Minibinder variants against the transcriptional regulator MraZ

The target is MraZ from Bacillota: MSRCLSGEYEHKLDAKGRLIMPLKLRAELGESFMVTKGIDKCLYVYSNEEWESFVEKLNKLPITNRTARTFKRRFLSGAVKCEPDGQGRILLSPKQREYAEIDKDVIIIGNGEKAEIWSKANWEGEENVTDDESMAELADKLDELDFSF

The starting minibinder, which is the first baseline: QYHLSPSERRAVARFIKDAEGEDREALKEFLAELMGSPEAAERLVEEVPDDDEEEKMHGIMVIIEAQSAASNQ

Predicted complex (target, then binder):
Amino acid sequence: MSRCLSGEYEHKLDAKGRLIMPLKLRAELGESFMVTKGIDKCLYVYSNEEWESFVEKLNKLPITNRTARTFKRRFLSGAVKCEPDGQGRILLSPKQREYAEIDKDVIIIGNGEKAEIWSKANWEGEENVTDDESMAELADKLDELDFSF
Amino acid sequence: QYHLSPSERRAVARFIKDAEGEDREALKEFLAELMGSPEAAERLVEEVPDDDEEEKMHGIMVIIEAQSAASNQ
């Protein structure tokens, strides 16, 4: 159900920092959902169910490892429960906007298990990496065939 | 069904390099399965720099997502 997040949506932040979450995404995310810092300069959006599943897997990582502790701290402490208002808008805090480098133009995508909120500028840079990774993906498939022998 | 891109492989390898003991070995075996070669996984872990905390965190995310895909198979 929440694993069916899909699509690409372009919206603008309003003057108060509010962003319309597309109805198709809200239908799968529920009446409230979790927003946290992404690995790239973006924000990740999880339904409550997917968030609990993610945290469960995160808790299986070795807690004594410094990088795993830092990752866990960043994602958990940066996570904010959001409830869209009557117009389907969520408030992005100044810290969230600064982290994701969001000014006005926003791209929201569904990525299966999560949604992602990007500045339009950063998303365009990510699309260029995706094109390069399409070629790299082909190279990976060729490498996998070689190794599978 | 899904496999890791070269950038994802490097991110995972960076995190594995930071891991210790049996956790390191288990993660190396996981990467080897995804790459189809234990030797290639070992080389990659040795070759990647031991830096870039953001890439190590990217590696953690890739591992979690790959484990979810493997569990569903």
């Amino acid at each position: 159900m929440s694993r069916c997040l899909s699509g690409e949506y372009e919206h603008k932040l309003d003057a108060k920092g509010r962003l319309i979450m597309p109805l198709k995404l809200r239908a799968e995310l529920g009446e409230s959902f979790m927003v946290t810092k992404g690995i790239d300069k973006c924000l990740y959006v999880y339904s409550n169910e997917e968030w609990e599943s993610f945290v469960e897997k995160l808790n299986k990582l070795p807690i004594t490892n410094r990088t795993a502790r830092t990752f866990k701290r960043r994602f958990l402490s940066g996570a904010v429960k959001c409830e869209p208002d009557g117009q389907g808008r969520i408030l992005l805090s100044p810290k969230q906007r600064e982290y994701a480098e969001i000014d006005k133009d926003v791209i929201i995508i569904g990525n299966g298990e999560k949604a992602e909120i990007w500045s339009k500028a950063n998303w365009e840079g990510e699309e260029n990496v995706t094109d390069d990774e399409s070629m790299a993906e082909l190279a990976d498939k060729l490498d996998e065939l070689d190794f599978s022998f | 069904q899904y496999h890791l891109s070269p950038s994802e492989r490097r991110a995972v390898a960076r995190f594995i390099k930071d891991a210790e003991g049996e956790d390191r070995e288990a993660l190396k075996e996981f990467l080897a399965e995804l790459m189809g070669s234990p030797e290639a996984a070992e080389r990659l872990v040795e070759e990647v720099p031991d830096d870039d905390e953001e890439e190590k965190m990217h590696g953690i995310m890739v591992i979690i997502e790959a484990q979810s895909a493997a569990s569903n198979q």

All structures and binding effects here are computed rather than measured, and they may be mistaken.

1. His3 sits in the binder's opening loop, and its partners are unknown because the starting design has no reliable placement on the target. Is His3→Met predicted to improve on the baseline? No, the two are roughly equal, and the baseline stays. Met3 makes no lasting contact with the target, which probably explains why the swap matters so little.

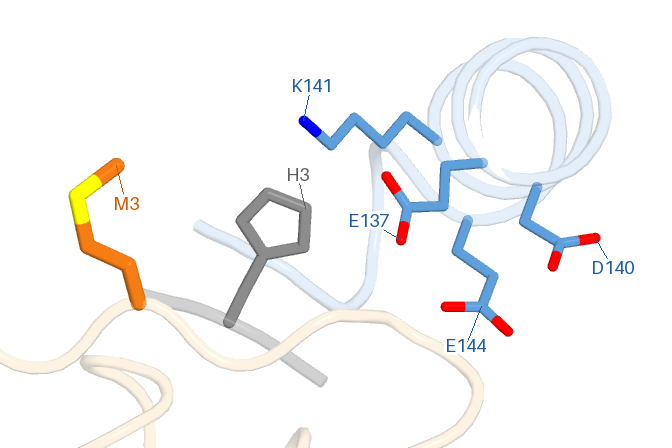
His3→Met, with the old side chain in gray, the new one in orange, and target Glu137, Asp140, Lys141 and Glu144 in blue. These views use one predicted model apiece and draw its polar contacts as dashes; the text goes by what most predictions agree on, which may be fewer bonds.

2. Binder Glu53 lies in helix 4, also without known partners. Could Glu53→Tyr give a tighter modelled hold on the target? No, a looser one, so Glu53 stays. The variant has no dependable placement either, and contacts cannot say whether the lost charge or the added ring is to blame.

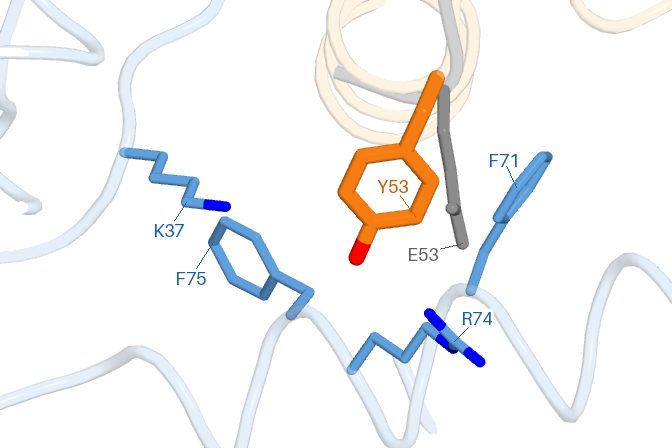
Glu53→Tyr, with the old binder laid onto the new pose, beside target Lys37, Phe71, Arg74 and Phe75.

3. Binder Asp18 is at the end of helix 1, its contacts undefined. Does Asp18→Arg leave predicted binding unchanged? No, binding goes down, and the mutation is dropped. A short acid has become a long, positive side chain, but the complex remains too uncertain to show why that hurts.

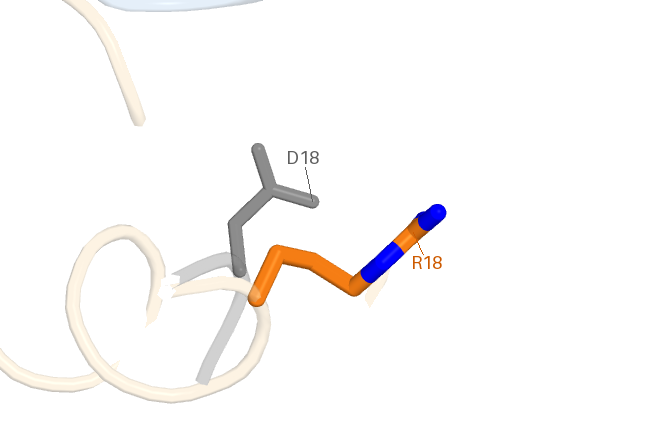
Asp18→Arg, with the old binder laid onto the new pose and no target residue near enough to draw.

4. Binder Glu54, in helix 4, has no assignable partner in the baseline. Does Glu54→Asp sacrifice predicted binding strength? No, strength is about preserved, though without a gain Glu54 stays. The docking is still unsettled. Aspartate keeps the negative charge on a chain one carbon shorter, which may be too mild a change to register.

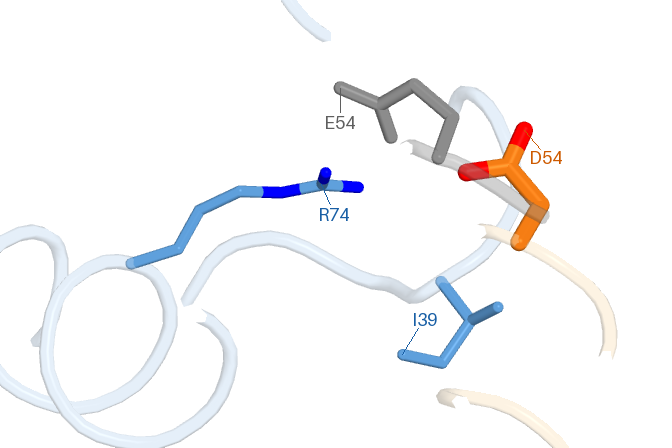
Glu54→Asp, with target Ile39 and Arg74.

5. Binder Lys56 is another helix 4 residue whose contacts cannot be read. Is the Lys56→Leu variant expected to do better than the baseline? No, about the same, and it is not carried forward. No trustworthy pose emerges. Lysine and leucine both suit a helix, and the tie suggests that the charge matters little in this background.

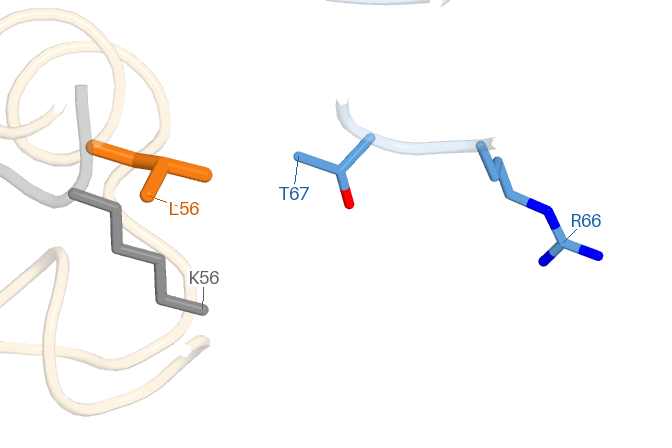
Lys56→Leu, with target Arg66 and Thr67.

6. This round returns to binder Asp18 in helix 1, still without defined contacts. Could Asp18→Lys tighten the predicted hold? No, the hold loosens, and Asp18 remains. There is no credible complex to inspect. Since arginine and lysine both lose ground, this position seems to disfavor long, positive side chains.

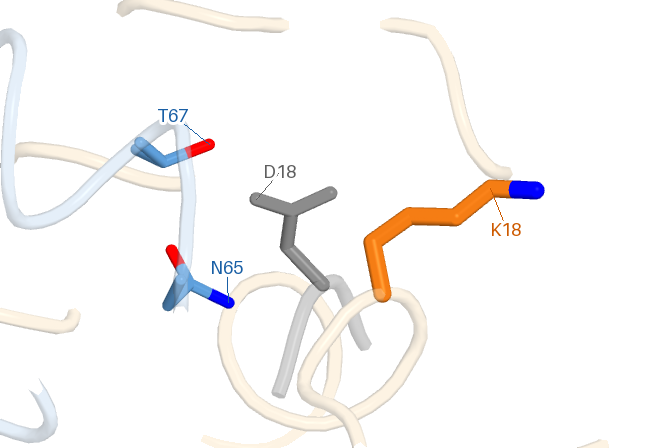
Asp18→Lys, with target Asn65 and Thr67.

7. Binder Leu4 lies in the opening loop, with no established partner. Does Leu4→Ala leave computed binding unchanged? Yes, essentially unchanged, and the baseline stands. Ala4 has no consistent contact with the target, so hydrophobic bulk here appears to contribute little.

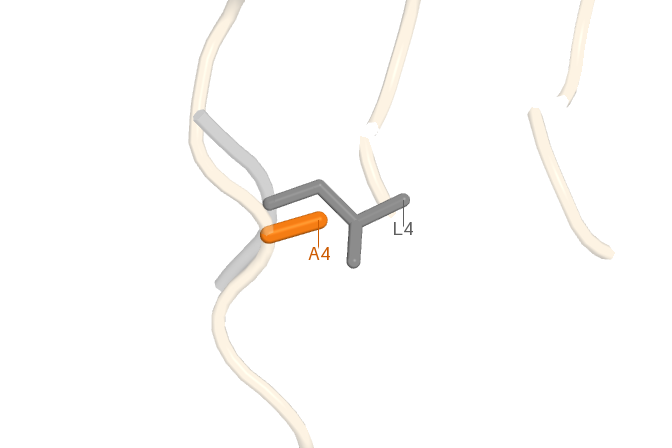
Leu4→Ala, with no target residue close enough to be shown.

8. Binder His58 sits in helix 4, its contacts unresolved. Does His58→Arg sacrifice predicted binding strength? No, strength improves, and this variant becomes the baseline. The binder now takes a well-defined position, with Arg58 lying against target Ile39 and forming a salt bridge with target Asp40. Arginine is longer than histidine and reliably positive, so it plausibly anchors helix 4 by reaching the acid while covering its hydrophobic neighbor.

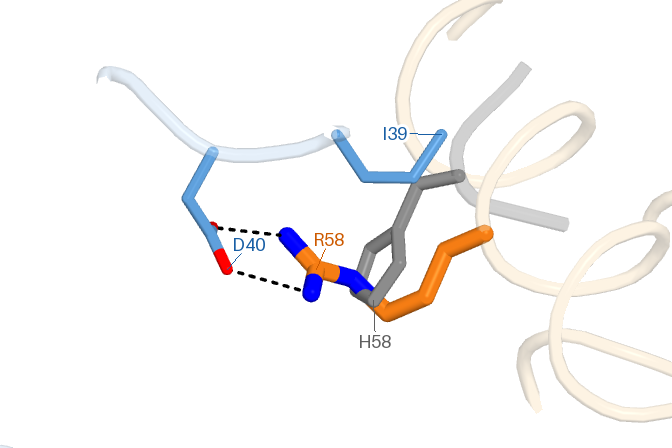
His58→Arg, with target Ile39 and Asp40.

9. Binder Arg9, in helix 1, makes no sustained contact with the target. Is Arg9→Glu predicted to be an improvement on the new baseline? No, it comes out roughly level, and Arg9 is retained. Glu9 finds no regular partner either, which suggests that the sign of the charge counts for little here.

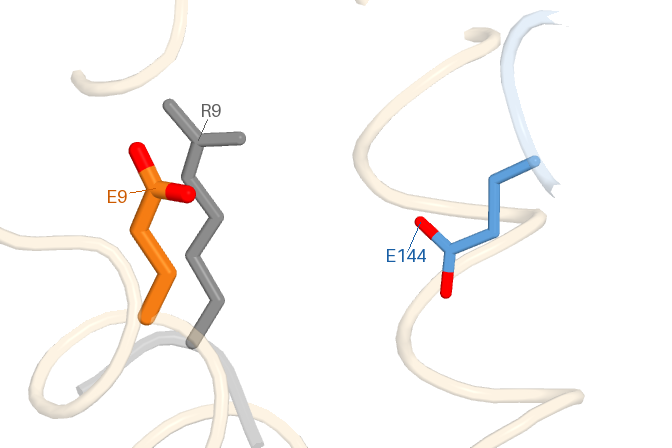
Arg9→Glu, with target Glu144.

10. Binder Ala19, in the loop after helix 1, only grazes target Asn65. Could Ala19→Leu give the binder a tighter predicted hold? Yes, a far tighter one, and Leu19 joins Arg58 in the baseline. Leucine rests against target Asn65, binder Asp18 gains a backbone hydrogen bond to that same residue, and binder Glu53 settles against target Thr67. In exchange, binder Phe15 leaves target Asn65, while binder Arg58 and Met61 lose their packing with target Ile39. The larger side chain probably fills space that alanine leaves open and helps seat this part of the binder on the target's loop.

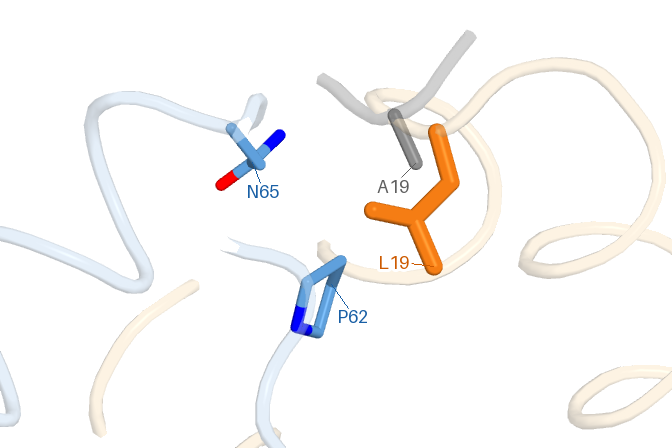
Ala19→Leu, with target Pro62 and Asn65.

11. Binder Arg10, in helix 1, has no persistent target contact in this baseline. Does Arg10→Glu leave modelled binding as it is? Yes, much as it is, so Arg10 stays. Glu10 also lacks a stable partner, and binder Pro6 loses its contact with target Asp140. Neither that contact nor the charge at position 10 seems important in this pose.

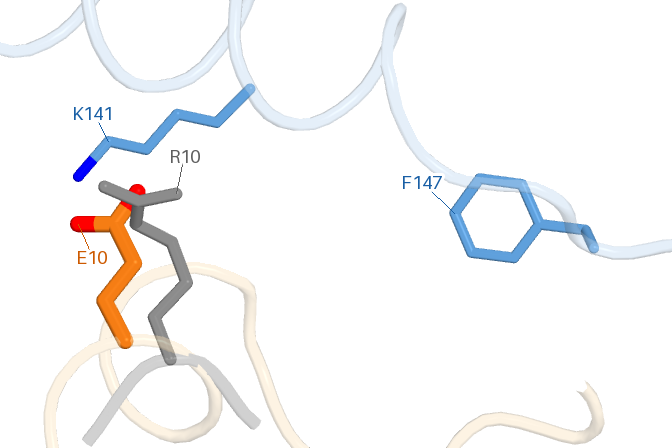
Arg10→Glu, with target Lys141 and Phe147.

12. Binder Lys56, in helix 4, now brushes target Thr67. Does Lys56→Thr cost predicted binding strength? Yes, a great deal, and the mutation is rejected. The binder can no longer be placed with confidence, which the loss of so faint a contact hardly explains. Threonine branches next to the backbone and suits helices less well than lysine or leucine, so it may unsettle helix 4. That fits the neutral leucine of round 5, although the baseline there is weaker.

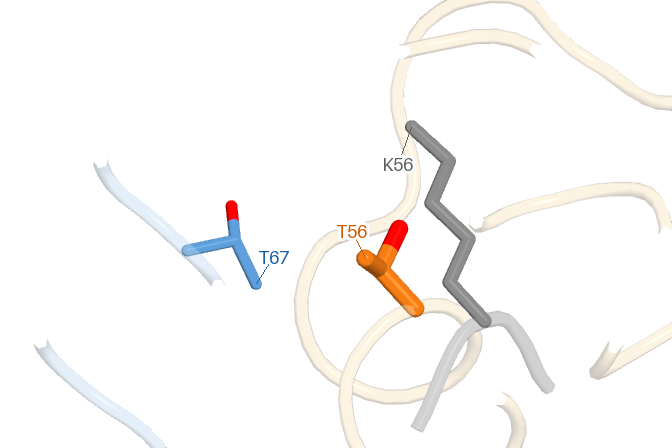
Lys56→Thr, with target Thr67.

13. Binder Met57, in helix 4, nestles against target Thr70, Phe71 and Arg74. Is Met57→Ala predicted to improve on the baseline? No, it is a large step backward, and Met57 is kept. The complex loses its defined arrangement. Alanine's lone methyl group cannot span the stretch of target helix that methionine covers, and it likely leaves a hole in the middle of the interface.

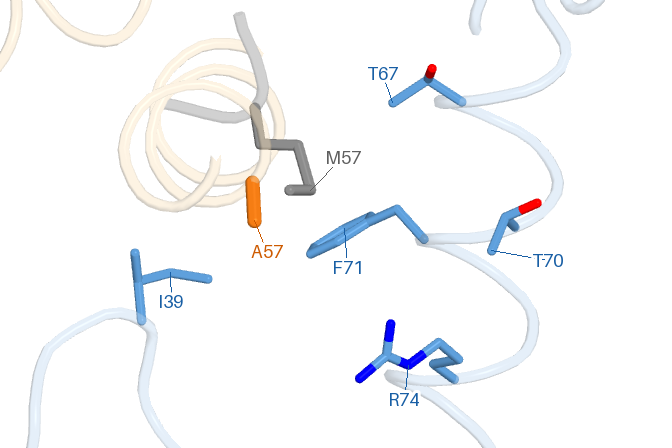
Met57→Ala, with target Ile39, Thr67, Thr70, Phe71 and Arg74.

14. Binder Arg9, in helix 1, still has no regular partner on the target. Could Arg9→Ala tighten the computed hold? Yes, the hold is tighter, and Ala9 enters the baseline. Alanine itself only skims target Met135 and Leu138, but the pose shifts, and binder Pro6 trades target Asp140 for Asp131, Glu133 and Ser134. Because glutamate at position 9 brings no gain, removing the positive charge is unlikely to be enough. A small, uncharged, helix-friendly residue may let helix 1 settle more closely beside this hydrophobic patch.

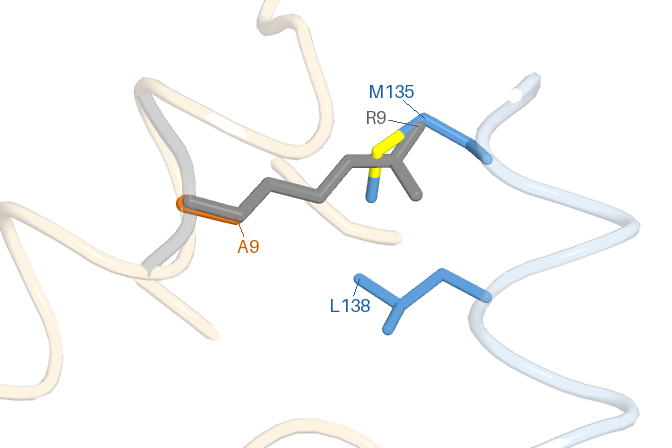
Arg9→Ala, with the old binder laid onto the new pose, beside target Met135 and Leu138.

15. Binder Leu44, in helix 3, lies against target Leu138 and Leu142. Does Leu44→Tyr leave predicted binding unchanged? No, binding falls, and Leu44 stays. Tyr44 instead leans on target Glu144 and hydrogen bonds to it. The binder shifts, its Ser7 gaining a hydrogen bond to target Glu133 while its Pro6 comes away from target Asp131, Glu133 and Ser134. The larger, polar-tipped ring apparently fits the leucine pair poorly, and the new hydrogen bonds do not seem to repay the lost packing.

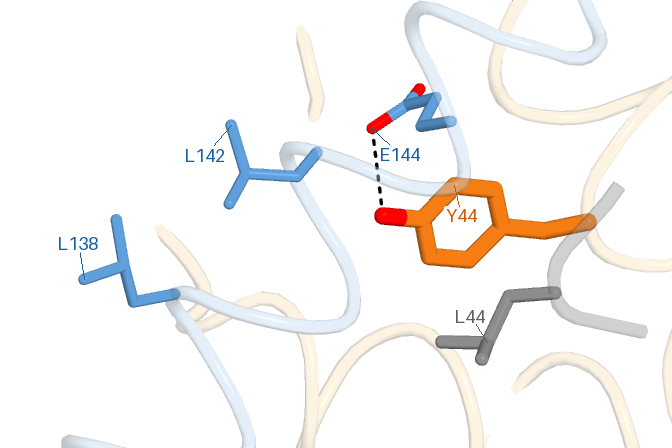
Leu44→Tyr, with target Leu138, Leu142 and Glu144.

16. Binder Pro6, at the start of helix 1, touches target Asp131, Glu133, Ser134, Met135 and Leu138. Does Pro6→Leu sacrifice modelled binding strength? Yes, strength is lost, so Pro6 remains. In a shifted pose, Leu6 reaches only target Leu138. Binder Ser7 loses its hydrogen bonding to target Asp131, and binder Arg10 loses the salt bridge it makes in this baseline with target Glu133. Proline's compact, rigid ring probably fits this surface and positions its neighbors in a way leucine cannot.

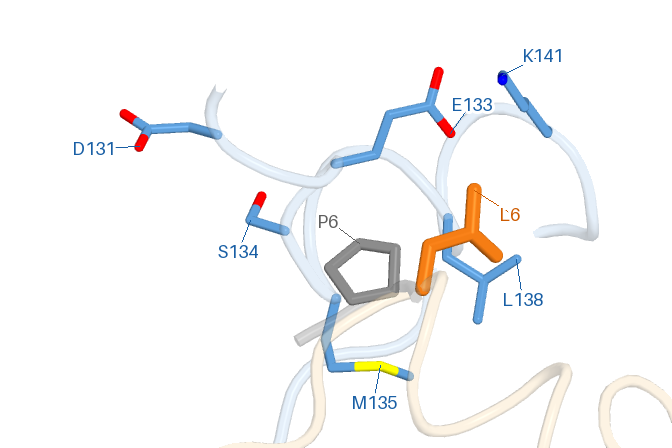
Pro6→Leu, with target Asp131, Glu133, Ser134, Met135, Leu138 and Lys141.

17. Binder Leu19, in the loop after helix 1, rests on target Asn65. Is Leu19→Phe expected to surpass the baseline? No, it is a step backward, and Leu19 is kept. Phe19 contacts both Pro62 and Asn65 of the target, but binder Phe15 and Asp23 lose touch with that proline, and binder Asp18 loses its backbone hydrogen bond to the asparagine. With alanine also inferior, the site seems to prefer an intermediate size, since the ring may crowd out its neighbors.

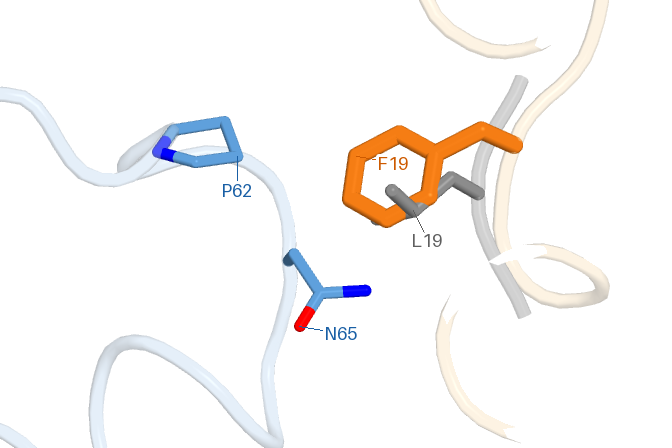
Leu19→Phe, with target Pro62 and Asn65.

18. Binder Glu53, in helix 4, now hydrogen bonds to target Thr67. Could Glu53→Arg give a firmer predicted hold? No, a far looser one, and Glu53 stays. Arg53 makes only glancing contact with target Arg66, Thr67 and Thr70. Farther off, binder Ala40 meets target Ala139, binder Leu44 leaves target Leu138, and binder Arg10 moves away from the like charge of target Lys141. The likely costs are the lost hydrogen bond and a positive charge placed beside target Arg66. Tyrosine's loss in round 2 is also consistent with a preference for an acid here.

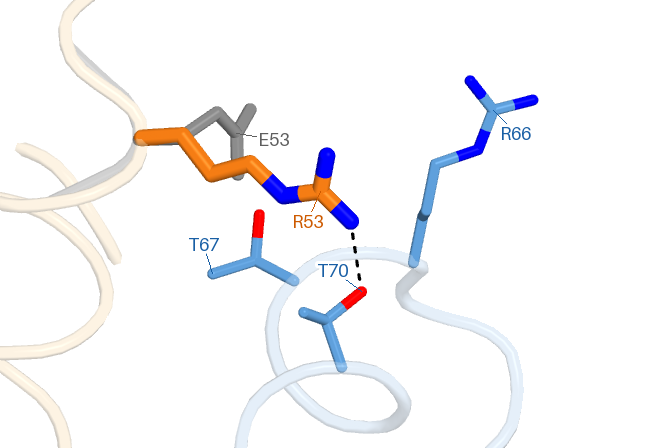
Glu53→Arg, with target Arg66, Thr67 and Thr70.

19. Binder Met57, in helix 4, sits against target Thr70, Phe71 and Arg74. Does Met57→Ile leave computed binding unchanged? No, binding goes down, and the baseline holds. Of those partners, Ile57 keeps only Phe71. Binder Phe15 moves from target Pro62 to Thr67, and binder Arg58 regains target Ile39. Isoleucine offers more hydrophobic surface than alanine, which may explain its smaller loss, but its short, branched shape seems to lack methionine's reach.

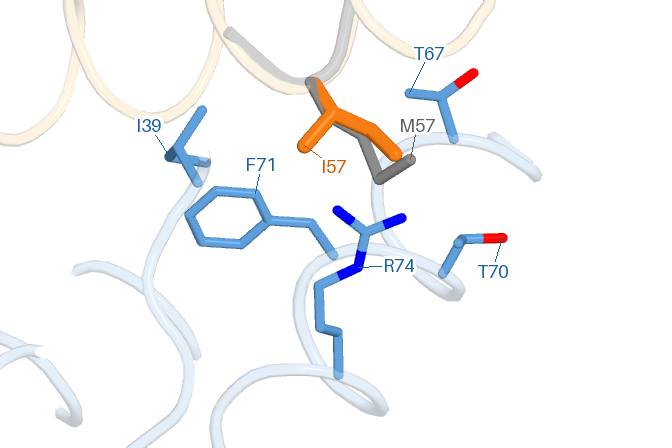
Met57→Ile, with target Ile39, Thr67, Thr70, Phe71 and Arg74.

The best design of the series carries Arg9→Ala + Ala19→Leu + His58→Arg. It is predicted to bind far better than the start, with a confidently modelled interface.

Its sequence: QYHLSPSEARAVARFIKDLEGEDREALKEFLAELMGSPEAAERLVEEVPDDDEEEKMRGIMVIIEAQSAASNQ

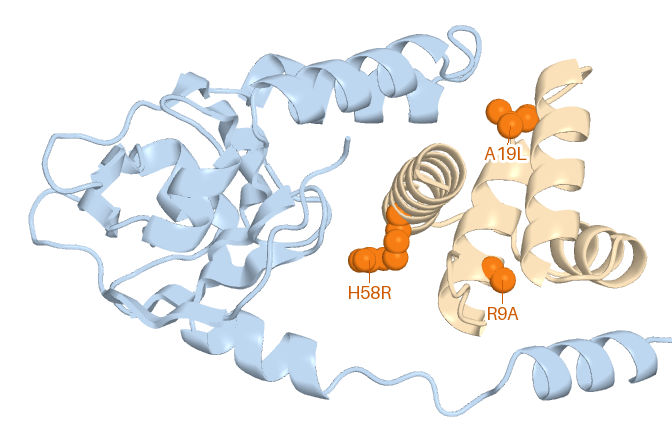
The whole final complex, with the target in pale blue, the binder in pale orange, and the side chains of binder Ala9, Leu19 and Arg58 as orange spheres.

The predictions favor a binder whose helix 4 presents a hydrophobic face around target Phe71. Long, flexible Met57 does best of the residues tried at its position. Binder Ile60, Met61 and Ile64, which are not varied, extend that face toward target Tyr44, Phe54 and Leu61. Polar partners line the edge: binder Arg58 pairs with target Asp40, binder Glu54 with target Arg74, and binder Glu53 with target Thr67.

At the target loop bearing Pro62 and Asn65, the models prefer a hydrogen-bonding aspartate at binder position 18 and a medium-sized leucine at 19. Along the target stretch from Asp131 to Leu142, they prefer compact Pro6, small Ala9 and aliphatic Leu44 on the binder.

The predictions disfavor positive side chains at binder positions 18 and 53, the aromatic rings tried at 19, 44 and 53, leucine at 6, threonine at 56, and shorter side chains at 57. The mutations tried at 3, 4 and 10 make little difference. A new contact at the mutated residue is no assurance of a predicted gain, because its neighbors may lose theirs.